Researcher: The target is a response regulator receiver from Rubinisphaera: MTLTSRHVVVLEDCDEDFATVKEASTQWSQPVRITRFTQLQPALEAIEQESFEPPVLFLLDLSVPGGSGLELLQAIKKHARLRVIPTVILSTTDNPAEIRSCYKAHANAFHMKEMETPRMVNLVSSIFQYWLGRVRLVDPARNLLRG

The starting minibinder is: GRAREALVRRKIDRFLRNIVYAWLERDGELDPEDPETVIEAQKVLNEIIVRVARRVIAEVGDDVAPADWDDELVRRIVAEEVAAFRAERAAARQ

Backbone model:
Amino acid sequence: MTLTSRHVVVLEDCDEDFATVKEASTQWSQPVRITRFTQLQPALEAIEQESFEPPVLFLLDLSVPGGSGLELLQAIKKHARLRVIPTVILSTTDNPAEIRSCYKAHANAFHMKEMETPRMVNLVSSIFQYWLGRVRLVDPARNLLRG
Amino acid sequence: GRAREALVRRKIDRFLRNIVYAWLERDGELDPEDPETVIEAQKVLNEIIVRVARRVIAEVGDDVAPADWDDELVRRIVAEEVAAFRAERAAARQ
């Protein structure tokens, strides 16, 4: 019997915020494998080259060196095989223009980051519980929307 | 430091983001209906964040945690750097 791990791709340049993602992943009842990007351009190249195992969830900070996480969101949702993967946005504010643009670009959810570390860990844990535990996901390896 | 700079940028983003977006929207450079203008606004914001972060660290010292910064000092530096960036941007668009 092979243990199944959930692959999550994260765009997050802040080590402190990424640590909350890692902490939340250790609270999740199944193994979570995380691929982290800290800069926009390497992430865009990885999408273009398909250089990572397709994840079950993208978790994107909008604020990153070299651009905007909205650009990565757009690239994911224009990609023929990756567009079906849930893409959840984390932002330091709930600015209406950002919220609107993310949903117009087909983000699956938008969350404002919490200021206190325990609340931030609880937020990310809730995202994992919902998207990894309760939602029925398209199998990324099968690309069920080719049709 | 790289990790310290990222934490500093997050703290400053919280003071800055709505100010920059309000300014760009009033100047007609941000249309919430146009994702390309939101992307450009993010790039502007990120550039101003870097400038503010460097000034705050220079004035406070790189050994003071962002949680302990004087909020009034940060607000003043934000206002000055936004004004300077707006002036630079206006001149470049001539």

Modeller: Every structure and binding outcome here comes from computation, with no experimental measurement behind it.

Researcher: What does Tyr21Asn do in the binder's first helix?

Modeller: It is inferior by the score. Tyr21 rests against target Asn95 and Glu98 and hydrogen-bonds to the latter. The variant cannot be placed reliably, but asparagine is probably too short to do both jobs.

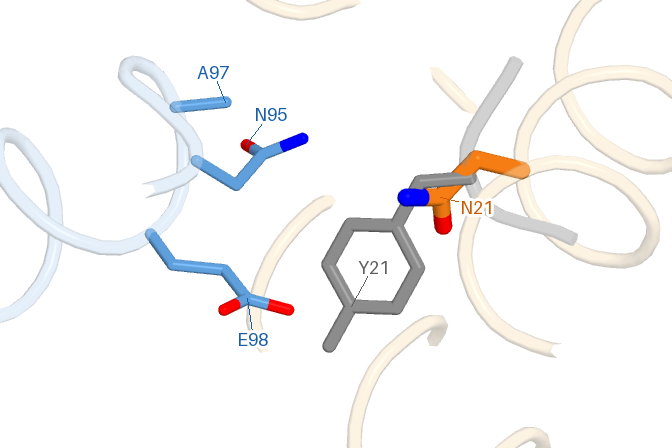
Tyr21Asn near target Asn95 and Glu98, with the old side chain gray, the new one orange and target residues blue. These views use one predicted model apiece and draw its polar contacts as dashes; some don't hold up in repeat predictions, and the text doesn't count them.

Researcher: And Asn18Gln/Val38Gln?

Modeller: The pair is inferior by the score, with no dependable binding geometry. Asn18 hydrogen-bonds to target Asn95, while Val38, on the second helix, touches target Leu70 and Ser101. Polar glutamine may suit that leucine poorly, though either edit could be responsible.

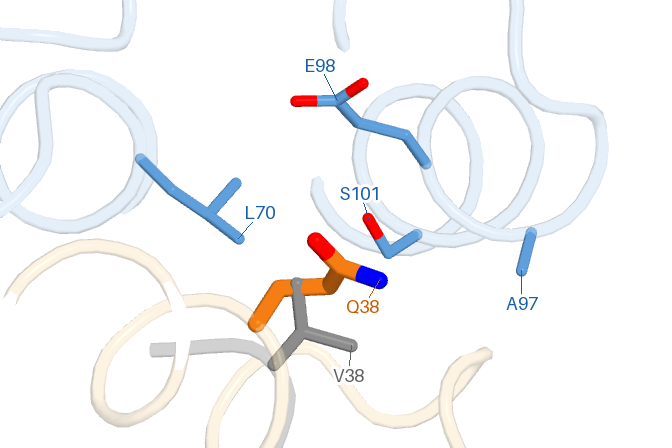
Val38Gln near target Leu70 and Ser101.

Researcher: How does Ala6Ser/Arg17Met fare?

Modeller: By the score it is inferior, and its placement is uncertain. Ala6 touches target Cys14. Arg17 hydrogen-bonds to target Ser63 and Thr92 and forms a salt bridge with Glu98. Methionine cannot replace those polar interactions, a plausible cause that this pair does not isolate.

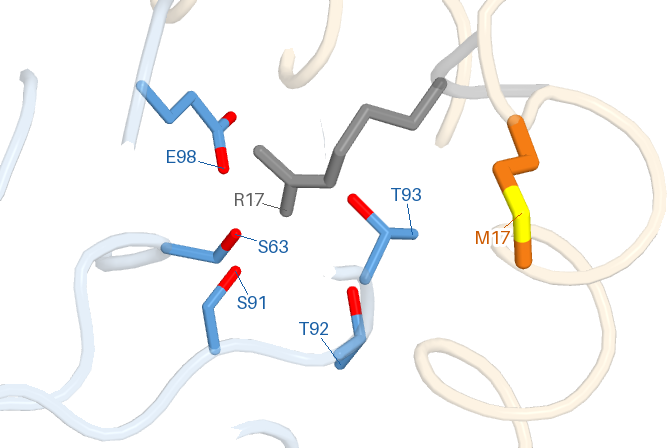
Arg17Met overlaid on the parent's pose, near target Ser63, Thr92 and Glu98.

Researcher: What about Ile39His?

Modeller: That edit is inferior by the score. Ile39, in the second helix, lies against target Leu70 and Glu71. The new contacts are unclear, but a polar ring may fit there less well than a branched hydrocarbon.

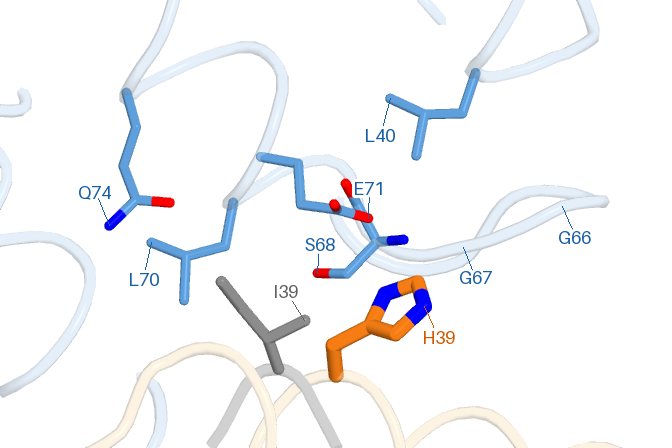
Ile39His near target Leu70 and Glu71.

Researcher: What follows from Asp13Ile/Arg14Lys in the binder's first helix?

Modeller: The result is inferior by the score and has no trustworthy pose. Binder Asp13 hydrogen-bonds to target Thr92, and binder Arg14 leans on target Met115. Isoleucine's side chain cannot make that bond, although the lysine may also matter.

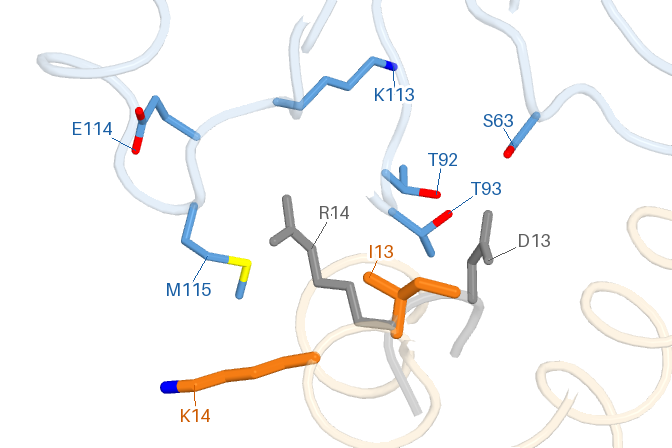
Asp13Ile/Arg14Lys near target Thr92 and Met115.

Researcher: And Gln42Phe, in the second helix?

Modeller: It is superior by the score and becomes the parent sequence. Glutamine touches target Ser68 and hydrogen-bonds to Glu98. Phenylalanine gives up that bond but spreads across target Leu62, Ser63 and Ser68, so broader packing seems to outweigh the loss. Among other shifts, binder Arg17 trades its hydrogen bond to target Ser63 for one to Ser91.

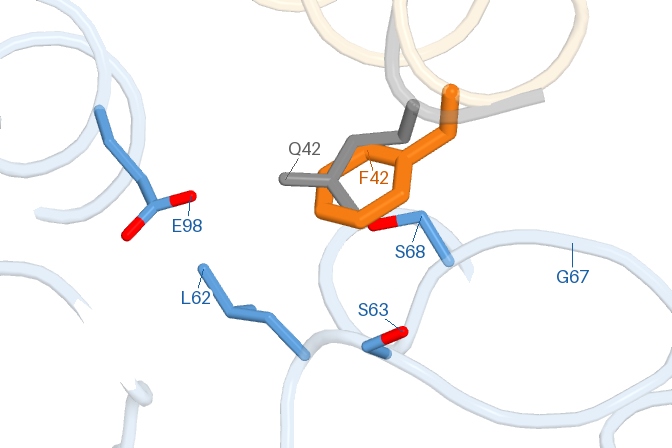
Gln42Phe near target Leu62, Ser63 and Ser68.

Researcher: What does Gly1Ser/Ile19Pro do?

Modeller: This pair is superior by the score, and both edits carry forward. Neither the N-terminal residue nor position 19 contacts the target consistently, before or after, but binder Pro35 gains packing against target Lys104 and Ala105. A proline in the first helix might reshape the binder, though the contacts establish no cause.

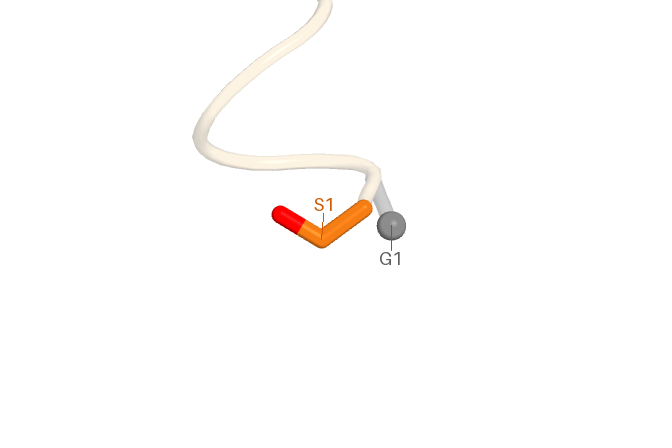
Gly1Ser, with no target residue close enough to draw.

Researcher: How about Asp13Ile/Pro32Ala?

Modeller: It is far inferior to the new parent sequence by the score, and cannot be positioned with confidence. Binder Asp13 hydrogen-bonds to target Thr92. Pro32, in a loop, sits against target Ala97 and Arg100 while its backbone bonds to Ser101. Both trials containing Asp13Ile lose ground, which casts suspicion on that edit without isolating it.

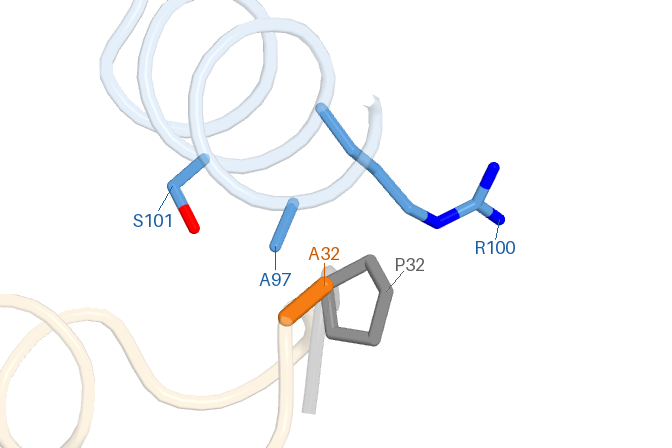
Pro32Ala near target Ala97, Arg100 and Ser101.

Researcher: And Arg2Tyr/Pro32Tyr?

Modeller: By the score, that variant is far inferior. In the parent sequence, Arg2 forms a salt bridge with target Asp15 and bonds to the backbone of target Asp13, despite the like charge of target Arg36 nearby. Tyrosine at binder position 32 might crowd target Ala97 and Arg100, but without a reliable pose this is conjecture.

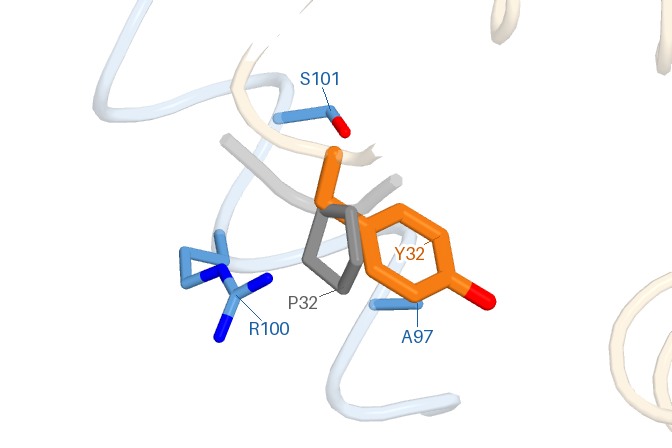
Pro32Tyr near target Ala97, Arg100 and Ser101.

Researcher: What happens with Arg9Gln/Asn18Thr?

Modeller: The design is far inferior by the score, its arrangement unresolved. Along the first helix, Arg9 pairs with target Asp13, and Asn18 now hydrogen-bonds to target Thr93 and Asn95. Losing the charge, shortening the polar reach, or both could explain the drop.

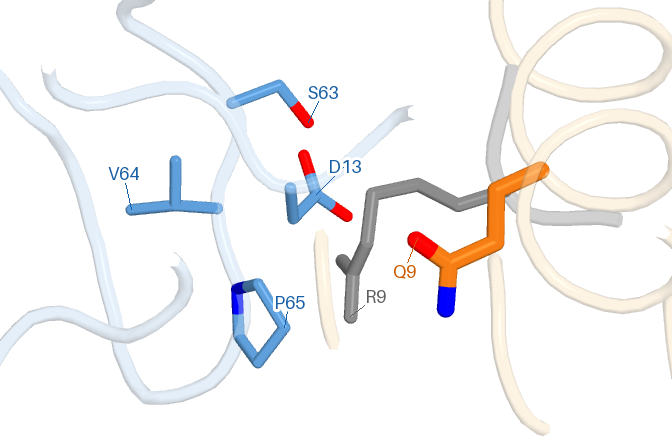
Arg9Gln overlaid on the parent's pose, near target Asp13 and Ser63.

Researcher: What about Arg2His/Pro32Asp?

Modeller: It is about level by the score, so the parent sequence stays. His2 keeps none of arginine's steady contacts. Asp32 still touches target Ala97 and Arg100 but loses the backbone bonding to Ser101. Gains elsewhere may compensate, as binder Leu30 and Val38 reach target Ala97. Neither Arg2 nor Pro32 appears indispensable.

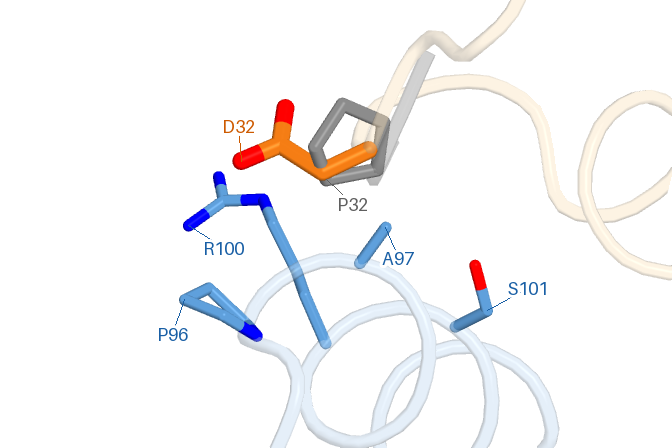
Pro32Asp near target Ala97, Arg100 and Ser101.

Researcher: How does Arg17Ile/Ile39Asn compare?

Modeller: It is far inferior by the score, with no credible placement. Isoleucine cannot reproduce Arg17's salt bridge to target Glu98 or its hydrogen bonds to Ser91 and Thr92. Asparagine puts a polar group where Ile39 meets target Leu70. Either mismatch could contribute.

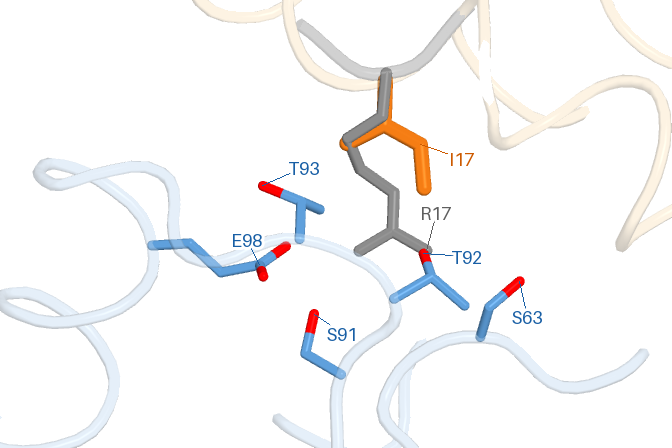
Arg17Ile overlaid on the parent's pose, near target Ser91, Thr92 and Glu98.

Researcher: And Pro35Asp/Phe42Gln?

Modeller: By the score this is far inferior, and the new contacts are uncertain. Pro35, in the second helix, nestles against target Leu70, Ser101, Lys104 and Ala105, where a partly buried charge could be costly. Restoring Gln42 also undoes an earlier gain, so aspartate cannot take all the blame.

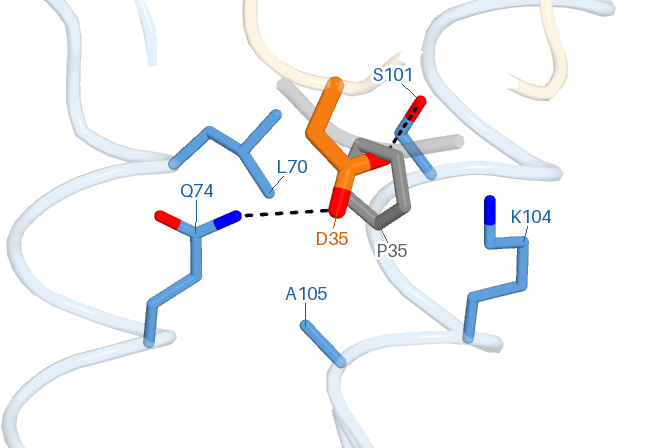
Pro35Asp near target Leu70, Ser101, Lys104 and Ala105.

Researcher: What does Arg26Glu/Val50Pro do?

Modeller: The pair is superior by the score and joins the parent sequence. These positions, in the first and second helices respectively, have no lasting target contact before or after. Binder Leu30 gains contact with target Ala97, while binder Pro35 loses target Ala105. Those small shifts do not explain the improvement.

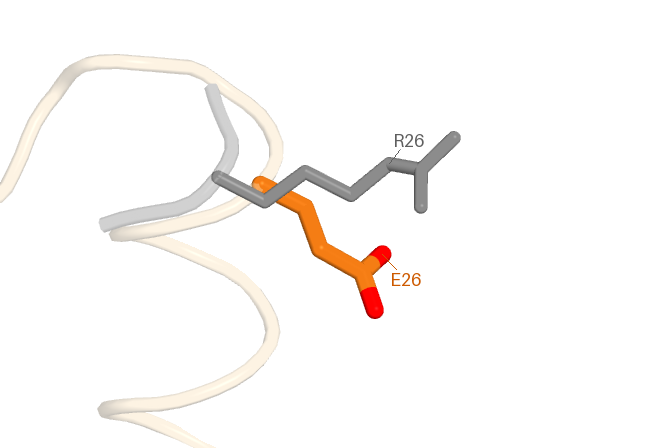
Arg26Glu, with no target residue close enough to draw.

Researcher: How about Phe15Tyr/Tyr21Phe?

Modeller: It is inferior by the score. Neither residue at binder position 15 engages the target steadily. Phe21 keeps the packing against target Asn95 and Glu98 but loses the hydrogen bond to Glu98. That suggests the hydroxyl matters, although Phe15Tyr could act indirectly.

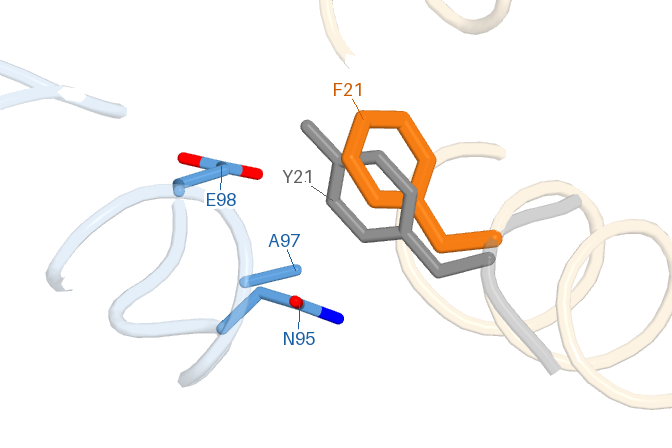
Tyr21Phe near target Asn95 and Glu98.

Researcher: Which design is best overall?

Modeller: The one carrying Gly1Ser/Ile19Pro/Arg26Glu/Gln42Phe/Val50Pro is far superior to the start by the score and has a confidently predicted interface. Its sequence is: SRAREALVRRKIDRFLRNPVYAWLEEDGELDPEDPETVIEAFKVLNEIIPRVARRVIAEVGDDVAPADWDDELVRRIVAEEVAAFRAERAAARQ

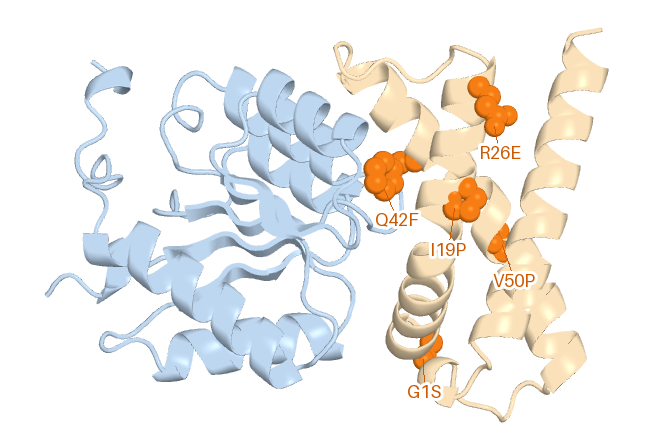
The final complex, with the target pale blue, the binder pale orange and side chains that differ from the start as orange spheres.

Researcher: What does this target want from a binder?

Modeller: The predictions favor polar contacts from the first helix: Arg17 reaching target Ser91, Thr92 and Glu98, binder Asp13 bonding to target Thr92, and Tyr21 offering both ring and hydroxyl to target Glu98. From the second helix they favor nonpolar packing, with Pro35, Val38 and Ile39 around target Leu70, and Phe42 across target Leu62, Ser63 and Ser68. Single edits support the choices at 21, 39 and 42, while the others rest on paired edits and modelled contacts.

Binder Arg10, paired with target Glu16 and Asp17, and binder Glu33, paired with target Arg100 and Lys104, add complementary charges, though no trial tests them. The two new prolines arrive in pairs of edits and give no general rule for helices. For predicted binding, avoid making binder positions 13 and 17 hydrophobic, shrinking Tyr21, or putting polar side chains on the second helix's nonpolar face.